The target is a bacterial NIPSNAP domain-containing protein.

Target sequence: MITQRRVFQAKIGQAVHVVAKMKEFQPLFEKHCGPTTRIYTDLFSGNTDRIVWEFDAESLGGLENIFWAAGQDEDYQKAYESWYESLKPLIEVATVELWNKEM

Starting nanobody, numbered sequentially along the chain: QVQLVETGGGLVQTGGSLRLSCKASGRTSRSLSMGWFRQAPGKERDFVAKISWSGDLITYADSVKGRFTISRDNASNMVYLLMNNLKPEDTAVYYCAALVLLFDPSDPLPWGFYWGQGTQVTVSS

In silico complex, binder last:
């Protein structure tokens, strides 16, 4: 089992708006890509105003299959691009992480 | 930026064989899953075969199972499609495809999906 995690560092004062954007995106991703997703905001995470969005896949090959299908879904790709353009002004940086989930 | 270049297309008789090759190139990316699609004139692009980065997950379209074999060489960033027992219905433009993990945070899609330019395969009766 592996987790793909995106970590967004919100601009000062923008964390609530990033959360709203992630809530907007969540049903789009789940409909087109399949996995149930999780959203976290930081209590104490080193920096303030961090937002985590993540989901699980059975394996690296399983994760590859999810994005292989998403890459061919033109409606999803257009919606994702539009959504991400609206997110960019609210964030300083975004990263992607892949983790082994041991439990 | 990722570029995919196909080679090995051509004209072949029914029952013949061809081997397609695709090279992925790019400085700041890692090719993960790679595969092949095909498009006959007037039809939608159809999936043919896919291989995961590790090679442990391979998928074929039902119409090519047992006749086509996909393989990859990660050291050279190559994917191959060995097509045996070719039929006229295999006539199409064959496209290489690659899923890539992009390490550039300015990219709107950290998982990028790229297409090659295509190579013509024609199977004569």
């Amino acid at each position: 089992m592996i987790t793909q995690r995106r970590v967004f560092q919100a601009k000062i004062g923008q964390a609530v708006h990033v959360v709203a954007k992630m809530k907007e995106f969540q049903p789009l991703f789940e409909k087109h890509c399949g996995p149930t997703t999780r959203i976290y905001t930081d209590l104490f995470s080193g920096n303030t105003d961090r937002i985590v969005w993540e989901f699980d896949a059975e394996s690296l090959g399983g994760l590859e299959n999810i994005f292989w299908a998403a890459g061919q879904d033109e409606d999803y790709q257009k919606a994702y691009e539009s959504w991400y353009e609206s997110l960019k002004p609210l964030i300083e940086v975004a990263t992607v992480e892949l983790w082994n989930k041991e439990m | 930026q990722v570029q995919l270049v196909e080679t090995g297309g051509g004209l072949v008789q029914t029952g013949g064989s061809l081997r397609l090759s695709c090279k992925a190139s790019g400085r700041t990316s890692r090719s993960l899953s790679m595969g092949w699609f095909r498009q006959a004139p007037g039809k939608e692009r159809d999936f043919v075969a896919k291989i995961s980065w590790s090679g442990d997950l391979i998928t074929y379209a039902d119409s090519v199972k047992g006749r086509f074999t996909i393989s990859r060489d990660n050291a050279s960033n190559m994917v191959y499609l060995l097509m045996n027992n070719l039929k006229p219905e295999d006539t199409a433009v064959y496209y290489c495809a690659a899923l890539v993990l992009l390490f550039d945070p300015s990219d709107p899609l950290p998982w990028g999906f790229y297409w090659g330019q295509g190579t013509q395969v024609t199977v004569s009766s």

All structures and binding effects below are model predictions, and experiments might show something different.

## Design 1

Phe103Leu increased predicted affinity and became the current lead. Neither side chain at this CDR3 position touched the target consistently, so the contacts did not explain the gain.

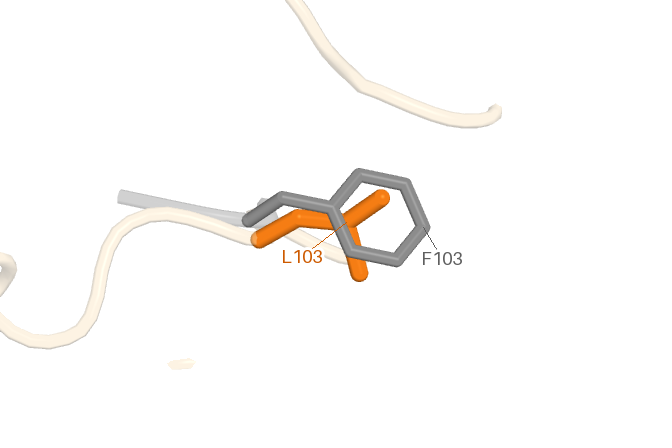
Phe103Leu, with no target residue near enough to draw; close-ups show the old side chain in gray, the new one in orange and target residues in blue. Only one of the repeated predictions is pictured each time, with dashes for its possible hydrogen bonds; the text goes by what most predictions agree on, which may be fewer bonds.

## Design 2

Leu32Phe + Ser33Leu + Leu101Ile gave a large predicted loss. In CDR1, Ser33 had hydrogen-bonded to target Glu64 through both backbone and side chain. Leu33, lacking a hydroxyl, only packed against Glu64 and Trp68. Phe32 reached target Leu60, while the binder's Trp53 lost its contacts with Leu60 and Glu64. Ile101 remained peripheral. Losing the bonds to Glu64 was a plausible cause, though no mutation was isolated.

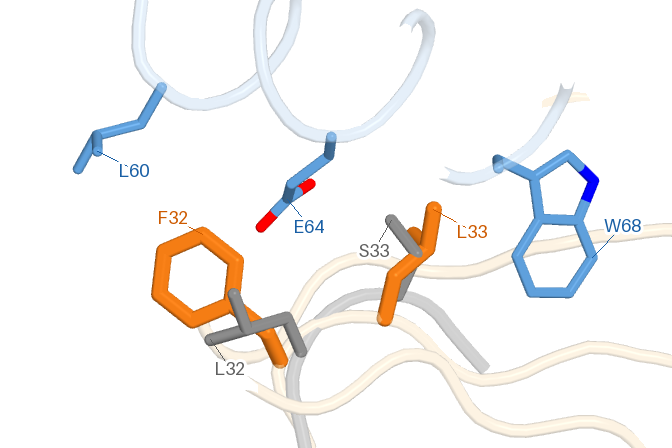
Ser33Leu and Leu32Phe beside target Leu60, Glu64 and Trp68.

## Design 3

Ser52His + Pro105Trp scored below the current lead. Ser52 in CDR2 had only grazed target Glu64, whereas His52 packed against Gly61 and Glu64 and hydrogen-bonded to Asn65. However, the binder's Trp53 and Leu57 came away from target Leu60 and Gly61, suggesting that the ring displaced its neighbors. Trp105 in CDR3 found no stable partner.

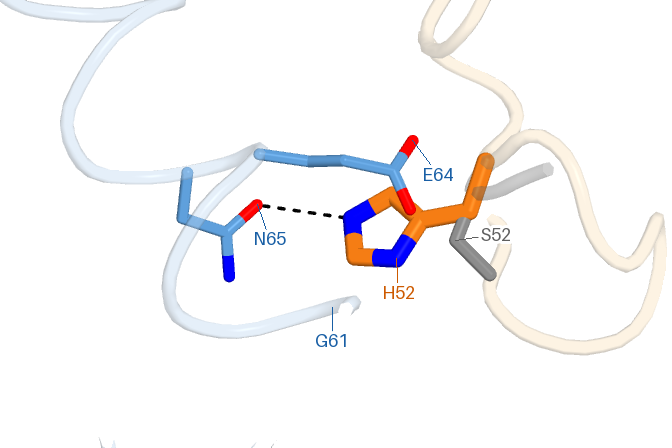
Ser52His with target Gly61, Glu64 and Asn65.

## Design 4

Leu32Phe + Ser52Lys + Leu101Tyr was predicted to destabilize the complex strongly. Lys52 formed a salt bridge with target Glu64, Phe32 packed on that glutamate as leucine had, and Tyr101 only brushed the target. Meanwhile, the binder's Trp53 lost its hold on Leu60 and Glu64, and Leu57 left target Gly61. The new charge pair apparently could not make up for disturbing CDR2.

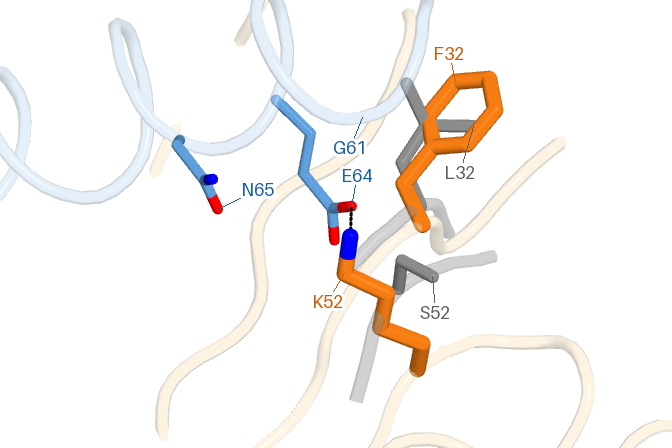
Ser52Lys and Leu32Phe near target Gly61, Glu64 and Asn65.

## Design 5

With Leu32Gln alone, predicted affinity decreased sharply. Leu32 had rested against target Glu64, but glutamine made no lasting contact. The backbone hydrogen bonds from binder Ser33 and Trp53 to Glu64 disappeared too, despite added packing elsewhere on target Trp68 and Gln72. The leucine probably helped position both CDR1 and CDR2 around the glutamate.

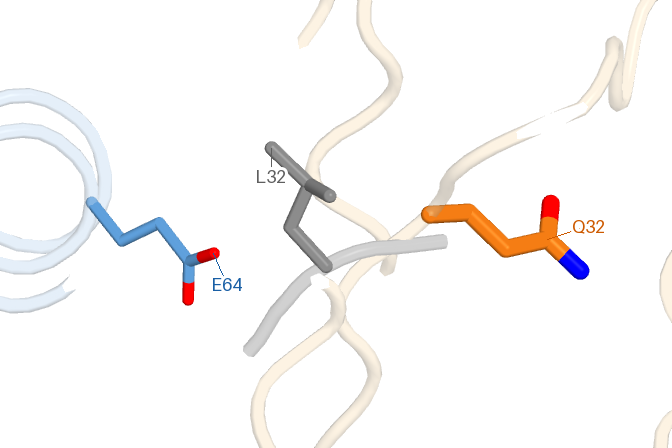
Leu32Gln next to target Glu64.

## Design 6

Gly35Met + Leu99Phe came out far behind in the prediction, with no reliable binding mode. Binder Gly35 had lain at the edge of target Trp68, and Leu99 in CDR3 had packed against Glu64 and Phe67. Both mutations added bulk facing the same target helix, so crowding was a reasonable guess.

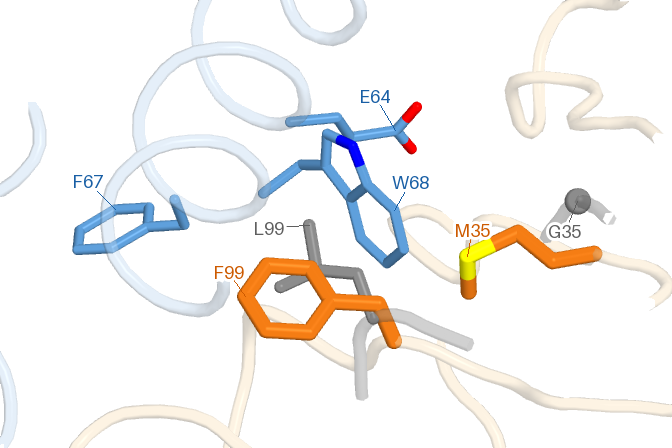
Leu99Phe and Gly35Met with target Glu64, Phe67 and Trp68.

## Design 7

Trp53Arg brought a predicted loss. The CDR2 tryptophan had covered target Leu60 and bonded to Glu64 through its backbone. Arginine barely reached Glu64 despite its complementary charge, and binder Leu57 lost target Gly61. A broad ring over the hydrophobic Leu60 seemed more useful here than a flexible cation.

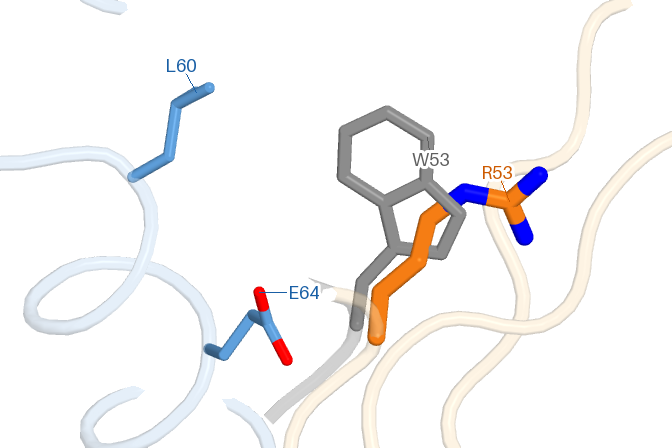
Trp53Arg beside target Leu60 and Glu64.

## Design 8

Met34Phe + Gly35Leu + Asp107Met scored far below the current lead, and the complex could not be modelled with confidence. Binder Met34 and Gly35 had only skimmed target Trp68, as Asp107 had Tyr84. Enlarging Gly35 was shared with design 6, hinting at little room there, although the other mutations could have contributed.

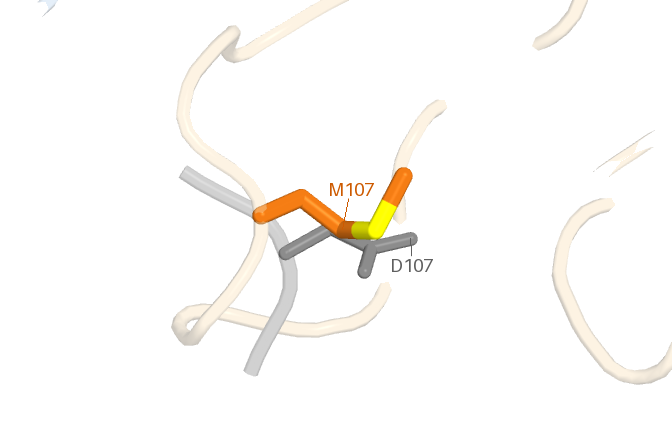
Asp107Met, with no target residue close enough to show.

## Design 9

Leu32Ser + Leu99Ile caused a steep decrease in predicted affinity and left the binder's placement uncertain. Both leucines had packed against target Glu64, with Leu99 also meeting Phe67. Serine removed most of one side chain and isoleucine moved the other's branch toward the backbone, which may have undone the fit around the helix.

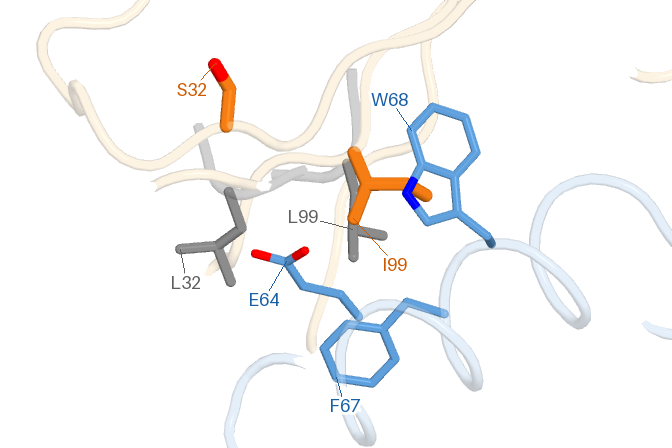
Leu99Ile and Leu32Ser with target Glu64, Phe67 and Trp68.

## Design 10

Ser106Lys left predicted affinity essentially unchanged and was not kept. Ser106 in CDR3 had no consistent partner, and lysine merely grazed target Tyr84. In this version of the loop, the position appeared to contribute little.

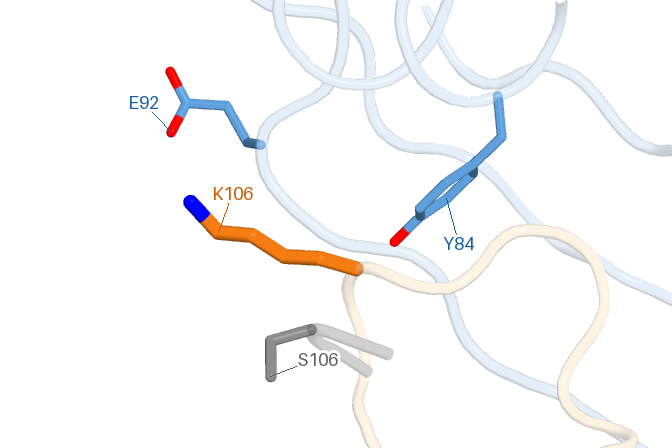
Ser106Lys near target Tyr84 and Glu92.

## Design 11

Ser33Thr + Pro105Glu + Pro108Leu came out ahead in the prediction and became the current lead. Thr33 preserved serine's hydrogen bonds to target Glu64 and its packing on Trp68, while adding a methyl group. Leu108 packed on target Tyr84 as proline had, and also bonded to it through the backbone. Glu105 had no steady contact, and binder Leu99 gained packing on Trp68. The gain could not be assigned to any one mutation.

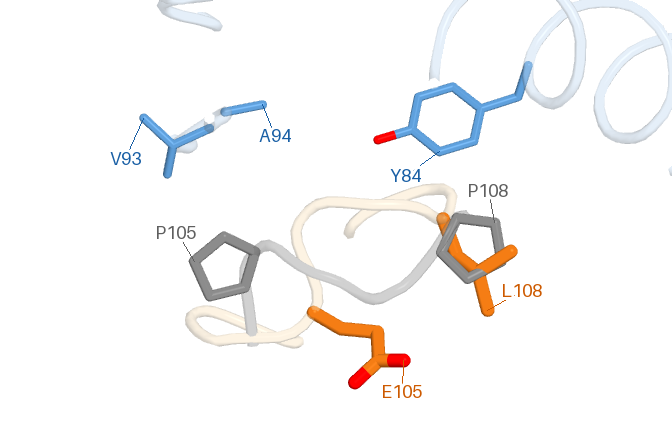
Pro108Leu and Pro105Glu with target Tyr84, Val93 and Ala94.

## Design 12

Leu109Pro was predicted to stabilize the complex and was carried forward. Both residues packed on target Tyr80, so the differences lay elsewhere in CDR3. Leu103 gained a backbone-to-backbone hydrogen bond with Val96 in a target strand, while Leu108 gave up its bond to Tyr84. Proline restricts backbone rotation and may have favored a loop shape that paired with the strand.

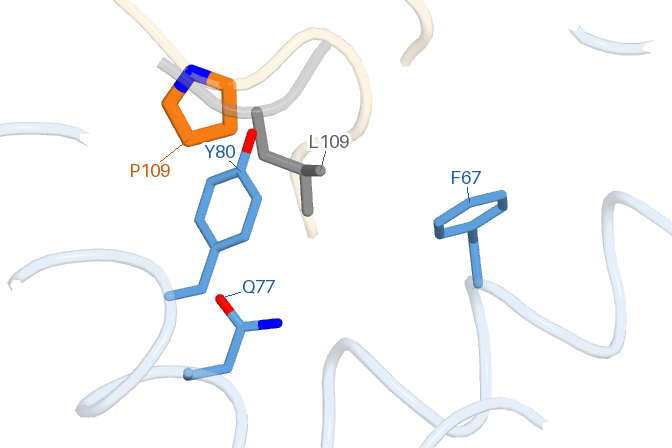
Leu109Pro among target Phe67, Gln77 and Tyr80.

## Design 13

Thr33Asn + Ser106Phe + Trp111Arg produced a large predicted loss, with no dependable model of the complex. Thr33 had bonded to target Glu64, and Ser106 by now engaged Tyr84, Val93 and Ala94. Trp111 in CDR3 had hydrogen-bonded to target Gln4 and packed against Leu63 and Phe67. Arginine would be a poor match for those hydrophobic residues, but any of the mutations could have been responsible.

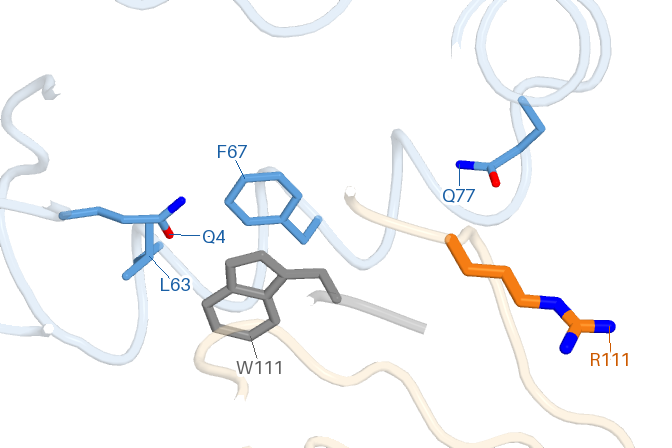
Trp111Arg laid onto the earlier design's pose, with target Gln4, Leu63, Phe67 and Gln77.

## Design 14

Ser106Lys + Phe113Ile gave a predicted gain and became the current lead. Lys106 kept the backbone hydrogen bond to target Tyr84 and exchanged serine's contacts with Val93 and Ala94 for packing on Ile91 and Glu92. Ile113 in CDR3 covered target Trp68, Gly71 and Gln72 just as phenylalanine had, so an aromatic ring seemed unnecessary. Ser106Lys had been neutral in design 10, but the loop had changed since, so the credit could not simply go to Ile113.

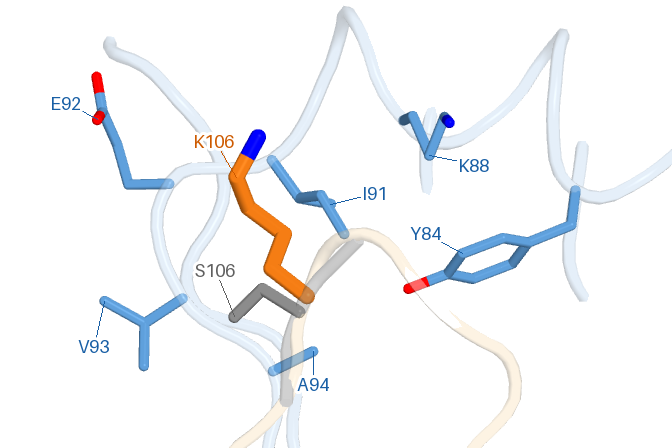
Ser106Lys with target Tyr84, Lys88, Ile91, Glu92, Val93 and Ala94.

## Design 15

Leu32Ile + Gly35Phe fell far behind the current lead in the prediction and yielded no trustworthy pose. Leu32 had packed on target Glu64, and Gly35 had bordered Trp68. As in designs 6 and 8, a bulky residue at binder position 35 accompanied the loss of a defined complex, though altered branching at position 32 may also have mattered.

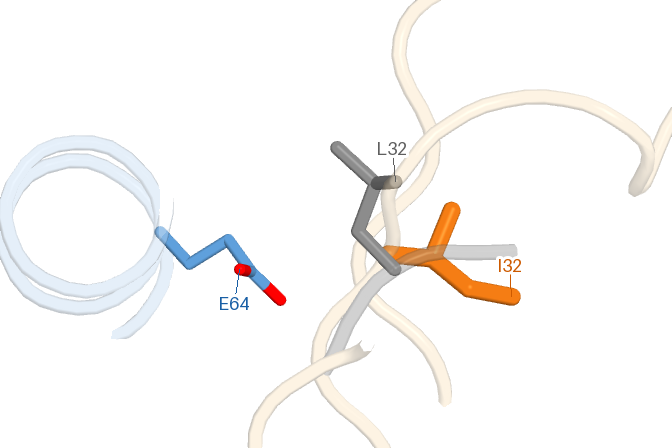
Leu32Ile laid onto the earlier design's pose beside target Glu64.

## Design 16

For Ser52Tyr + Ile113Asn, predicted affinity dropped steeply. Tyr52 made far more contact than serine, packing on target Gly61, Glu64 and Asn65 and hydrogen-bonding to Asn65. Yet binder Lys50 lost its own bond to Asn65, and Leu57 lost Gly61. Asn113 bonded to the backbone of target Phe67 but gave up isoleucine's packing on Trp68 and Gln72. At both sites, the new contacts seemed to replace more valuable ones.

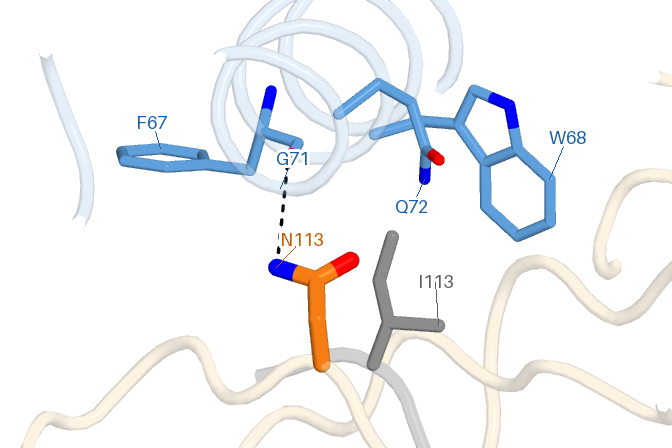
Ile113Asn with target Phe67, Trp68, Gly71 and Gln72.

## Design 17

Leu99Val was predicted to destabilize the complex substantially. Leucine had spanned target Glu64, Phe67 and Trp68, while the shorter valine no longer reached Glu64. New packing of framework Phe47 on Trp68 did not compensate. Together with the phenylalanine and isoleucine variants, this suggested that the site needed leucine's particular length and shape.

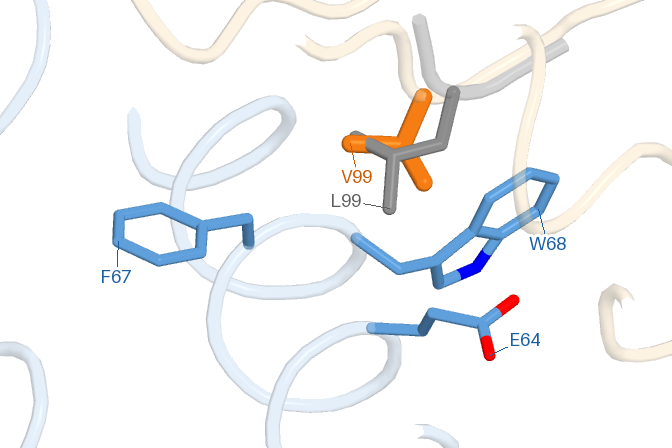
Leu99Val against target Glu64, Phe67 and Trp68.

## Design 18

Thr33Tyr scored far below the current lead, and no confident binding mode emerged. Threonine had hydrogen-bonded to target Glu64 while packing on Trp68. Tyrosine also has a hydroxyl, but carries it beyond a large ring, probably too far out to make the same bond in this close space.

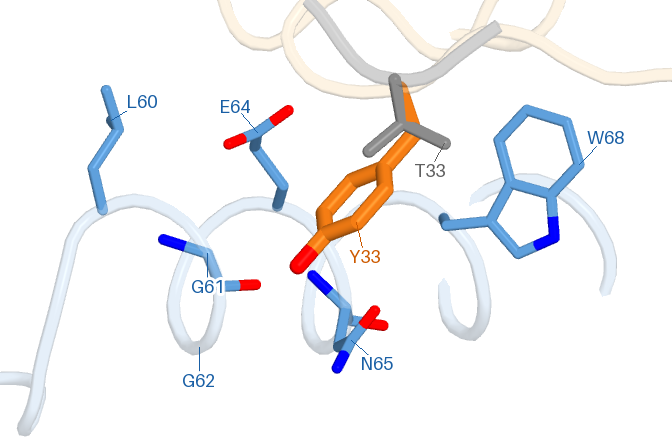
Thr33Tyr laid onto the earlier design's pose, with target Leu60, Gly61, Gly62, Glu64, Asn65 and Trp68.

## Design 19

Asp104Met + Glu105Gln + Ile113His decreased predicted affinity. Binder positions 104 and 105 had been marginal, but Met104 packed on target Thr95 and Gln105 formed a backbone-to-backbone bond with Ala94. His113, like asparagine before it, bonded to the backbone of target Phe67 and lost Trp68 and Gln72. Binder Leu99 also left Trp68. Weaker coverage of that tryptophan may have outweighed the gains along the strand.

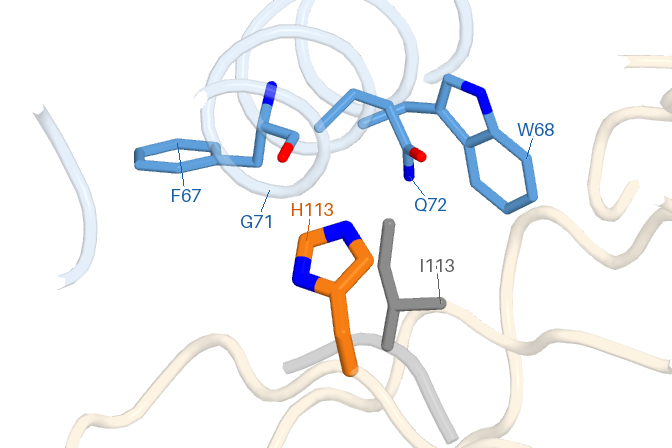
Ile113His with target Phe67, Trp68, Gly71 and Gln72.

## Final sequence and target preferences

Design 14 was the best overall, scoring far above the starting nanobody with a confidently predicted interface. It carried Ser33Thr + Phe103Leu + Pro105Glu + Ser106Lys + Pro108Leu + Leu109Pro + Phe113Ile.

Final sequence: QVQLVETGGGLVQTGGSLRLSCKASGRTSRSLTMGWFRQAPGKERDFVAKISWSGDLITYADSVKGRFTISRDNASNMVYLLMNNLKPEDTAVYYCAALVLLLDEKDLPPWGIYWGQGTQVTVSS

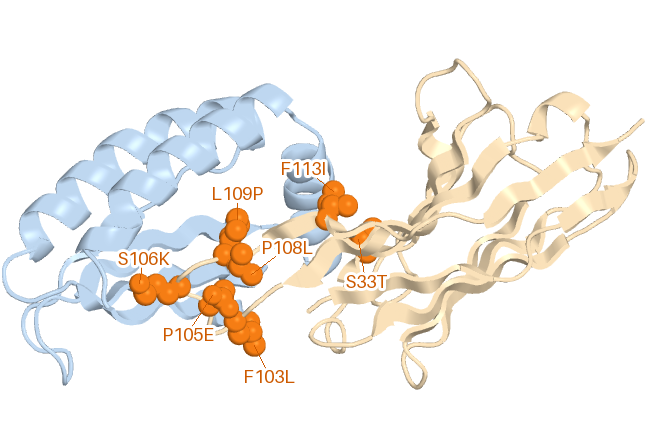
The whole final complex, with the target in pale blue, the binder in pale orange and side chains that differ from the start as orange spheres.

The predictions favored a close fit around the target helix bearing Glu64, Phe67 and Trp68. Glu64 was best served by a small hydroxyl residue at binder position 33, leucines at 32 and 99, and the backbone of Trp53, whose ring covered target Leu60. Target Trp68 favored hydrophobic cover from binder Phe37, Ala97, Leu99 and a nonpolar residue at 113. Binder Lys50 bonded to target Asn65, and Trp111 linked target Gln4, Leu63 and Phe67.

The stretch of CDR3 from 103 to 109 was the most open to change. There, the predictions favored Pro109 against target Tyr80 and backbone hydrogen bonds from Leu103 to target Val96 and from Lys106 to target Tyr84.

They disfavored replacing binder Leu32 or Leu99, placing a large residue at 33, or substituting arginine for Trp53. Bulk at 35 or 52, arginine at 111 and polar residues at 113 also looked best avoided, although these were tested only in combination. A new hydrogen bond or salt bridge did not bring a predicted gain when it came at the expense of packing on this helix.